Substitutions in a minibinder directed at glutathione peroxidase

This site on glutathione peroxidase poses a mixed chemical problem. Built largely from loops, it sets aromatic rings among charged and hydroxyl-bearing side chains, so a binder must cover nonpolar surface while compensating polar groups for the water they lose. All structures and outcomes described here are computed predictions, unverified by measurement.

The target sequence is: MKQLLTLIIMFSLFSKSQAQTEPTQSIYDIVINSLDGQPINLSDYKGKHILFVNVASKCGFTGQYEDLQKLYDTYKNDLMVIGVPCNQFGSQEPGTASDIKSFCQANYGVTFLMTEKVDVKGDNQHPLYTWLTTQSLNGKSSSTVKWNFQKYLVDANGRLIDYYFSVTKPMSGKITKNLTL

The starting 92-residue minibinder is: SNLLSPGQQEALKAMFYAQLDELREQLRALREEVRGHQALVDKVDQLLRDVDKVKDDLKTTNVYGQAEQLPIFRERVRQEMAEIKEAYRRAQ

Here is the predicted structure of the unmutated complex.
């Protein structure tokens, strides 16, 4: 009787725990190239949070670059920001890697990392975004990228914390509550 | 920066909640429509969680910037709903 009750309680706790499982793939094993064509080794950022943001330089969304830079500057001891150029939302990132780099440097003084332009949804989605959007890989949640400036926060151990839509500002308390100065 | 009066902010927020609640009800109806197809049910449940995430954001953030972004979010959800409905039709 007492051992059976203990087993039932432990089974209930294990069932609850399996709803928030470990990643089945390490994000640190995924390679994406920088704007300059060099591989980015994500394992270099173990011990820091990483915020991935799909970005576009064209039209009225570019103001978030300033806010992303501010977030990076404020929390740089605990945070890497990685901008991921993507042309899938309103064709607002049609430029080459050189065009994107020139725009970001000239207009916002971007010092955080920028990747090559990739697809972040659909059948040709980059493996990084497959991981970020697929619960069975990241152990946390499934999602789809809805628009430009959607954000994915990964903790210092490579675990997905949460994702945030375009409507959530980079300096939102929803994001910054996870970070230390 | 807030360009809206307190009364205008409350009216805008109330309108956004009503629009998101309407979207939730449409998603619930779609969920019942695709009930026999678990992969599609799972996609609808993902959209329901996304709508609830945005509703929670409205409780804690300045609505000024959301006036421009929320219609885009709603339209993307509606597009994904249409894709789910088409996938269900094809599976019949």
């Amino acid at each position: 009787m007492k051992q059976l009750l203990t087993l039932i309680i432990m089974f209930s706790l294990f069932s609850k725990s399996q709803a928030q499982t470990e990643p089945t793939q390490s994000i640190y094993d995924i390679v994406i190239n920088s704007l300059d064509g060099q591989p980015i080794n994500l394992s270099d950022y173990k011990g820091k949070h990483i915020l991935f943001v799909n970005v576009a330089s064209k039209c009225g969304f570019t103001g978030q670059y300033e806010d992303l830079q501010k977030l990076y500057d404020t929390y740089k001891n605990d945070l890497m920001v990685i901008g991921v150029p993507c042309n899938q939302f309103g064709s607002q990132e049609p430029g080459t890697a050189s065009d994107i780099k020139s725009f970001c440097q000239a207009n916002y003084g971007v010092t955080f990392l920028m990747t090559e332009k990739v697809d972040v949804k659909g059948d040709n989605q980059h493996p990084l975004y497959t991981w970020l959007t697929t619960q069975s890989l990241n152990g946390k949640s499934s999602s789809t990228v809805k628009w430009n400036f959607q954000k994915y926060l990964v903790d210092a151990n490579g675990r997905l914390i949460d994702y945030y839509f375009s409507v959530t500002k980079p300096m939102s308390g929803k994001i910054t509550k996870n970070l230390t100065l | 920066s807030n360009l809206l009066s307190p009364g205008q902010q409350e009216a805008l927020k109330a309108m956004f909640y009503a629009q998101l609640d309407e979207l939730r009800e449409q998603l619930r109806a779609l969920r019942e429509e695709v009930r026999g197809h678990q992969a599609l049910v799972d996609k609808v449940d993902q959209l329901l969680r996304d709508v609830d995430k945005v509703k929670d954001d409205l409780k804690t953030t300045n609505v000024y910037g959301q006036a421009e972004q929320l219609p885009i979010f709603r339209e993307r959800v509606r597009q994904e709903m249409a894709e789910i409905k088409e996938a269900y039709r094809r599976a019949q």

Each step makes one substitution in the working design, the best so far, and is judged against it. Residues belong to the binder unless identified as the target's.

Step 1 makes Q46M in helix 2, where the glutamine rests against target S142 and S143. With this substitution, the complex is predicted to form more readily. Methionine keeps both contacts and adds target T144, suggesting that a flexible nonpolar chain fits this loop better. M46 enters the working design.

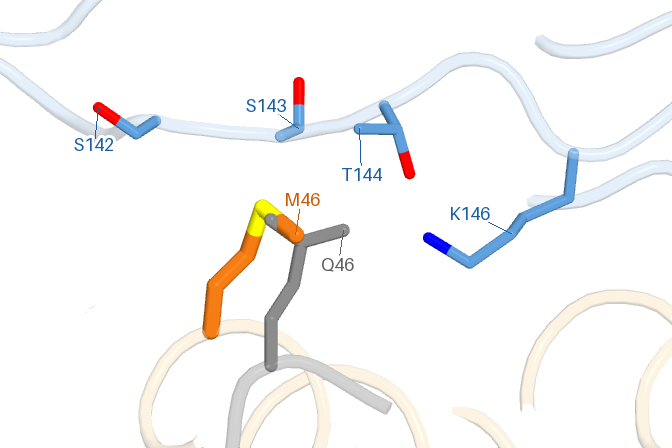
Q46M, with the old side chain gray, the new one orange, and target S142, S143, T144 and K146 blue. The close-ups each come from a single predicted structure, whose polar contacts are dashed; the discussion ignores those that don't recur across predictions.

Step 2 tests L47Y, at a helix 2 leucine that only grazes target K146. The predicted result is a large loss in affinity. The variant has no reliable bound arrangement, possibly because the ring is too bulky here, and leucine stays.

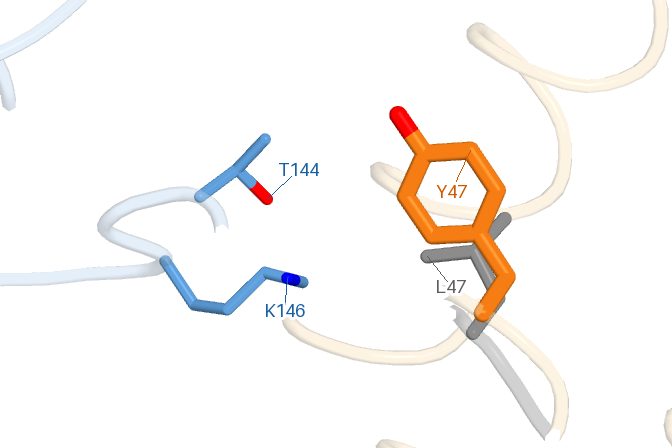
L47Y beside target T144 and K146.

Step 3 introduces K53M in helix 2. The lysine forms a salt bridge with target D162, hydrogen-bonds to the backbone of target Y163, and lies against that residue and target F165. Incorporating K53M is expected to reduce affinity sharply. The binder's placement becomes uncertain, plausibly because methionine can supply neither polar interaction. K53 is kept.

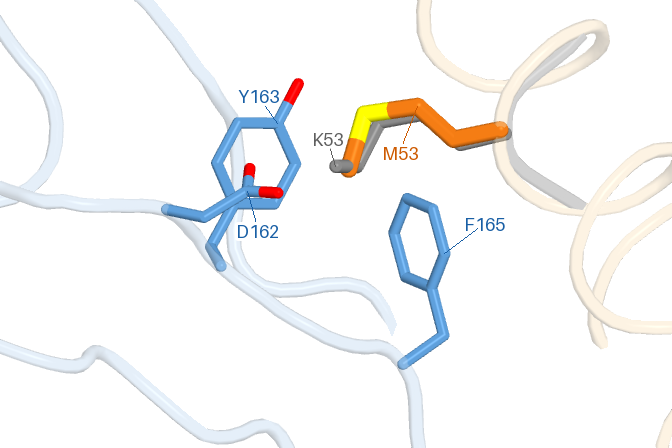
K53M laid onto the earlier design's pose, with target D162, Y163 and F165.

Step 4, R49E, reverses the charge of a helix 2 arginine that just brushes target S142. The change greatly hurts predicted binding and is dropped. Glutamate finds no stable partner, M46 loses target T144, and R76 is no longer near the like charge of target K121. These shifts do not readily explain so large a loss.

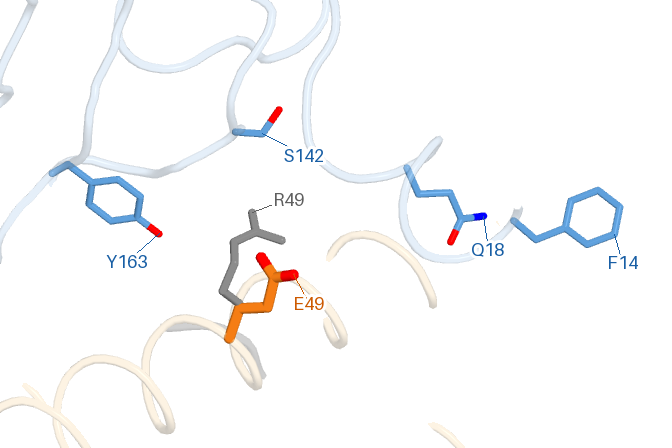
R49E with target F14, Q18, S142 and Y163.

Step 5 considers D50V, at a helix 2 aspartate that pairs with target K146, hydrogen-bonds to target Y163 and touches target F165. This substitution worsens modelled binding severely. No dependable complex emerges, probably because valine can replace neither the salt bridge nor the hydrogen bond. D50 remains.

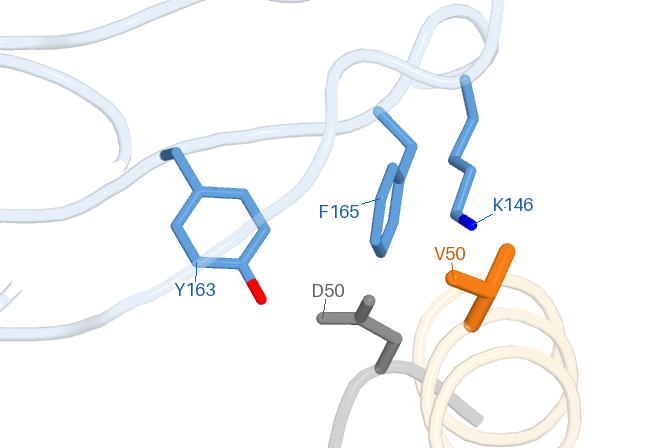
D50V among target K146, Y163 and F165.

Step 6, L47W, returns to the leucine at the edge of target K146. The variant is predicted to be strongly affinity-lowering and is set aside. As with tyrosine, the binding geometry is unresolved, which supports the inference that large rings fit poorly here.

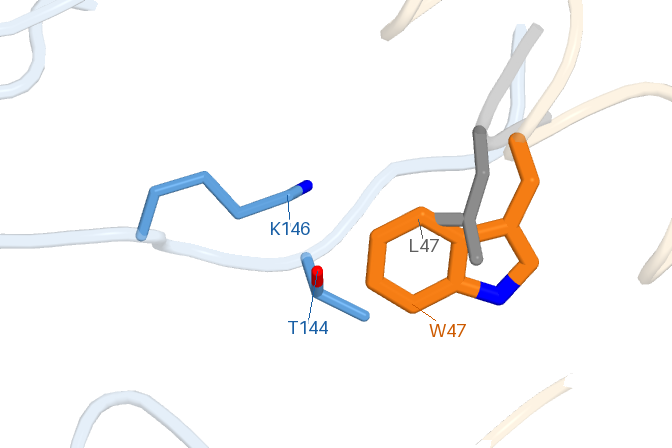
L47W beside target T144 and K146.

Step 7 makes E80H in helix 3, where glutamate hydrogen-bonds to target T144 and forms a salt bridge with target K146. With histidine there, the complex is expected to form far less readily. The binder cannot be placed with confidence, perhaps because a mostly neutral ring lacks glutamate's charge and flexible reach. E80 is retained.

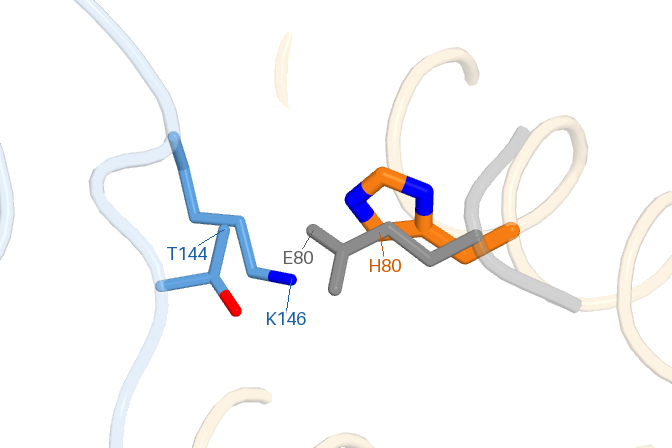
E80H with target T144 and K146.

Step 8 tests R49Y, again replacing the arginine that skims target S142. The prediction is a steep drop in affinity, so arginine stays. Tyrosine does settle against target Y163, and the contacts leave the loss unexplained.

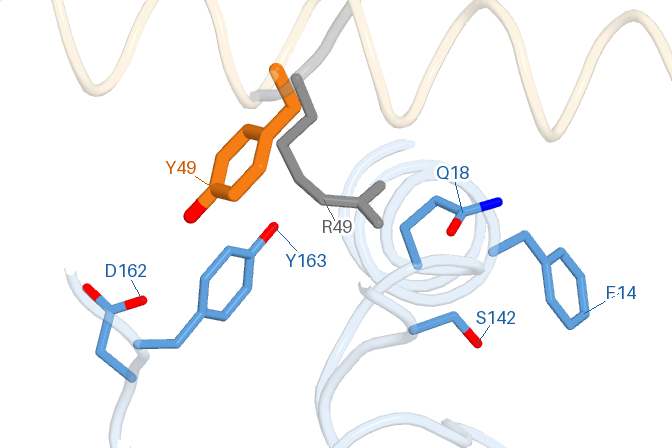
R49Y with target F14, Q18, S142, D162 and Y163.

Step 9 introduces D57Y in helix 2, where aspartate hydrogen-bonds to target T168 and touches target K174. Incorporating tyrosine is predicted to reduce affinity greatly. No well-defined binding mode results, and a large neutral ring may be ill suited to a spot that holds a small acid near a lysine. D57 is kept.

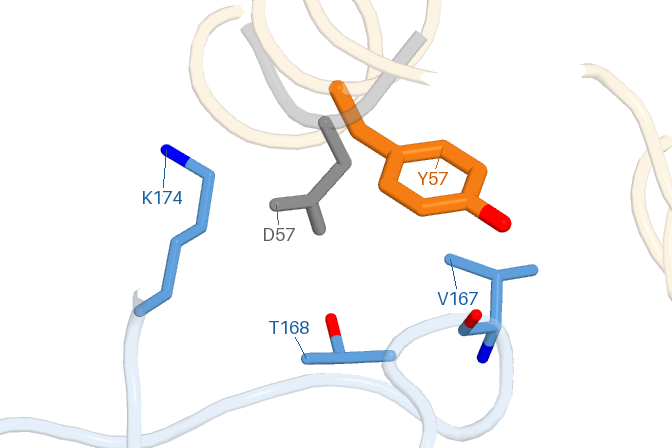
D57Y laid onto the earlier design's pose, with target V167, T168 and K174.

Step 10, E80D, shortens the acid that engages target T144 and K146. The change hurts computed binding badly and is discarded. Aspartate preserves the salt bridge, but both it and M46 lose target T144, and R76 loses a hydrogen bond to the backbone of target K146. Length therefore appears to matter along with charge.

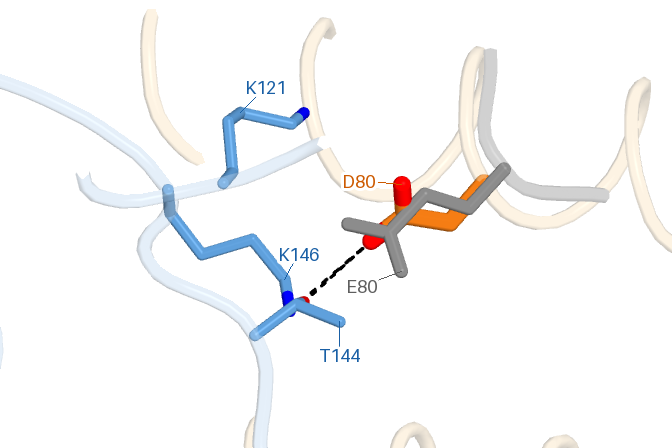
E80D with target K121, T144 and K146.

Step 11 considers D57N, which neutralizes the aspartate next to target T168 and K174. This substitution worsens predicted binding, though less than tyrosine does, and is not adopted. Asparagine makes only glancing contact with target V167, T168 and K174, suggesting that the charge helps hold this position against the target.

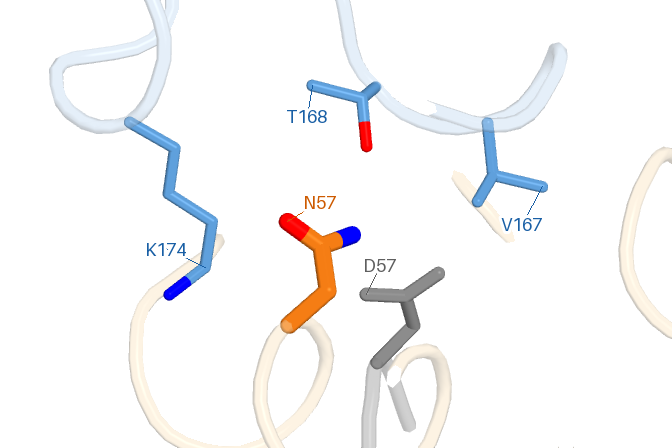
D57N with target V167, T168 and K174.

Step 12, K53R, exchanges the lysine contacting target D162, Y163 and F165 for another base. The variant is modelled as strongly affinity-lowering, and lysine stays. Arginine reproduces the salt bridge, backbone hydrogen bond and packing, so the contacts do not account for the result. Its broader charged group may fit less comfortably.

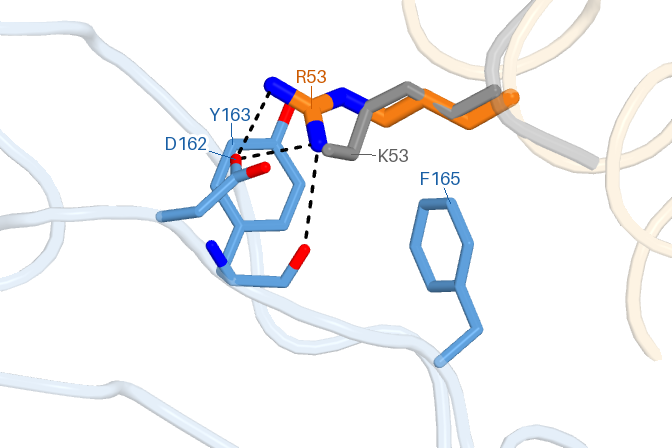
K53R with target D162, Y163 and F165.

Step 13 makes Q69F in helix 3, where glutamine lies against target F61 and V167. With phenylalanine there, the complex is predicted to form more readily. The ring keeps those neighbours and adds target F165 and S166. Elsewhere, binder T61 meets target V167 and binder E68 meets target G60 and F61, while D57 gives up its hydrogen bond to target T168. Fuller coverage of this largely nonpolar patch probably outweighs that cost. F69 joins M46 in the working design.

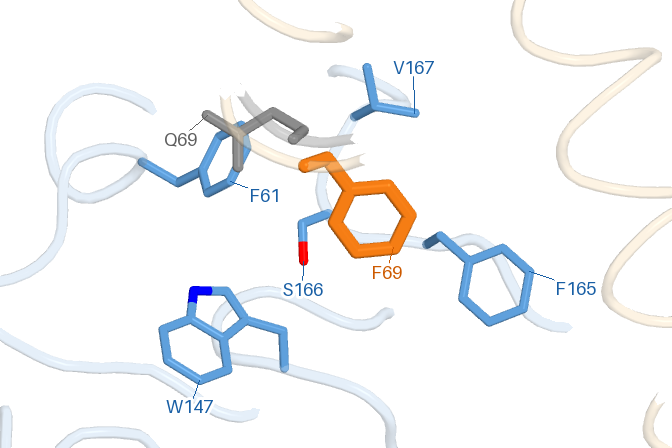
Q69F among target F61, W147, F165, S166 and V167.

Step 14 tests K53E, reversing the charge of the lysine paired with target D162. A large loss in affinity is predicted. Glutamate abandons the lysine's contacts for a salt bridge with target K174, R49 takes up target D162 and Y163, and M46 loses target T144. The rearrangement apparently cannot compensate for the lysine, which is retained.

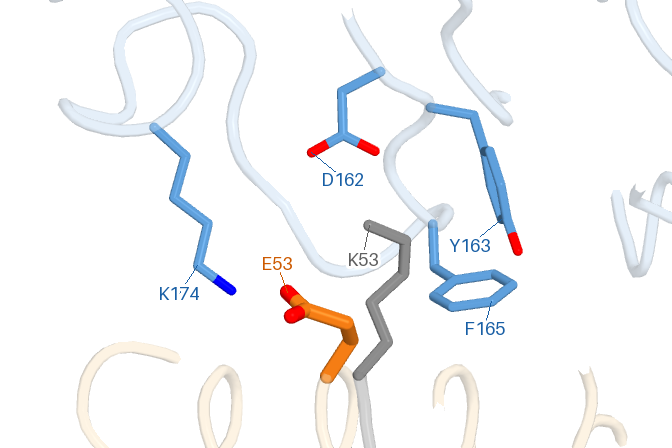
K53E with target D162, Y163, F165 and K174.

Step 15 introduces D57P, at an aspartate that now touches target V167 and forms a salt bridge with target K174. Incorporating proline is expected to reduce affinity drastically. The bound orientation is uncertain, plausibly because proline both removes the charge and disturbs helix 2. D57 remains.

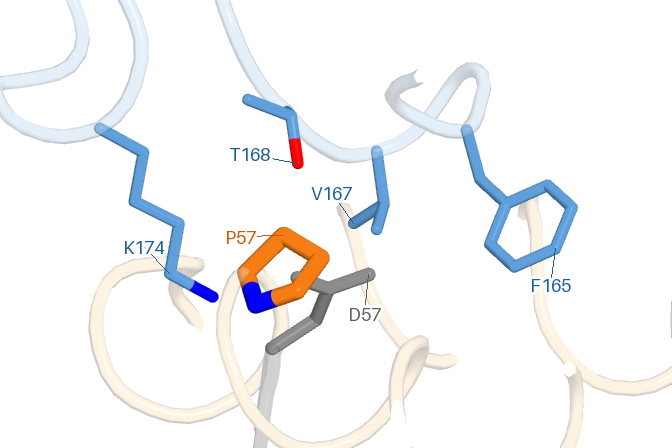
D57P laid onto the earlier design's pose, with target F165, V167, T168 and K174.

Step 16, L47Q, places an amide where leucine lightly contacts target K146. The change is about neutral for predicted binding and is not carried forward. Glutamine hydrogen-bonds to that lysine, but M46 and E80 both lose target T144, so the effects may cancel.

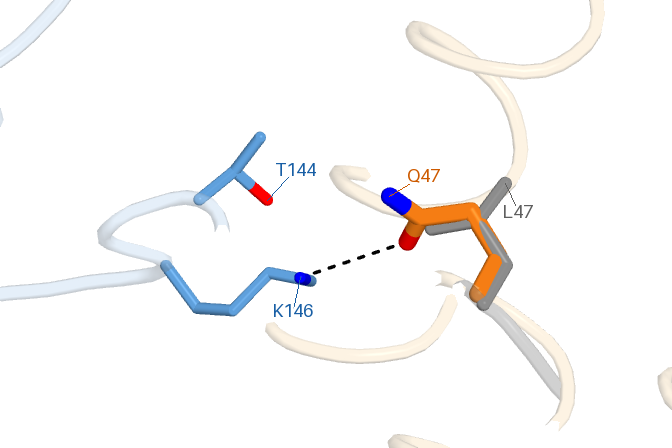
L47Q beside target T144 and K146.

The best design overall carries Q46M and Q69F. It is predicted to bind far better than the start, and its interface is modelled with confidence.

Its sequence is: SNLLSPGQQEALKAMFYAQLDELREQLRALREEVRGHQALVDKVDMLLRDVDKVKDDLKTTNVYGQAEFLPIFRERVRQEMAEIKEAYRRAQ

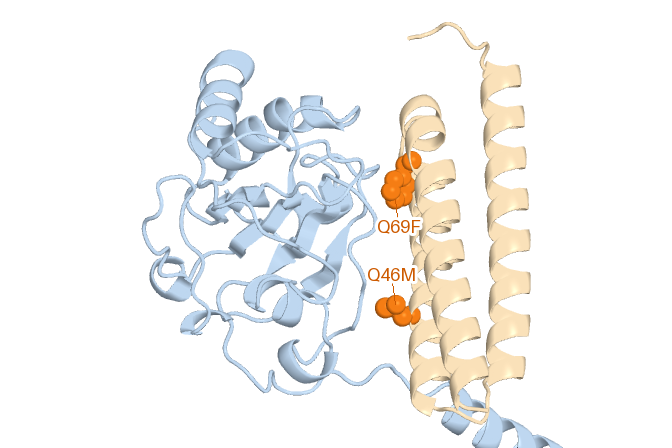
The whole final complex, with the target pale blue, the binder pale orange, and the Q46M and Q69F side chains as orange spheres.

Against this target, the predictions favor nonpolar packing combined with precisely placed charges. Methionine suits position 46, along target S142 to T144, and phenylalanine suits position 69, among target F61, F165 and V167. V54 and F73 also cover target F165, and I72 covers target W147, although these positions are untested. The favored charges are D50 and the longer E80 for target K146, lysine specifically at 53 for target D162, and aspartate at 57 near target K174. Arginine is preferred at 49 despite its scant contact, and position 47 accepts leucine or glutamine.

The predictions disfavor large rings at 47, 49 and 57, proline at 57, and removal or reversal of the paired charges. Even the conservative K53R and E80D carry large predicted penalties, so side-chain shape and length appear to matter here alongside charge.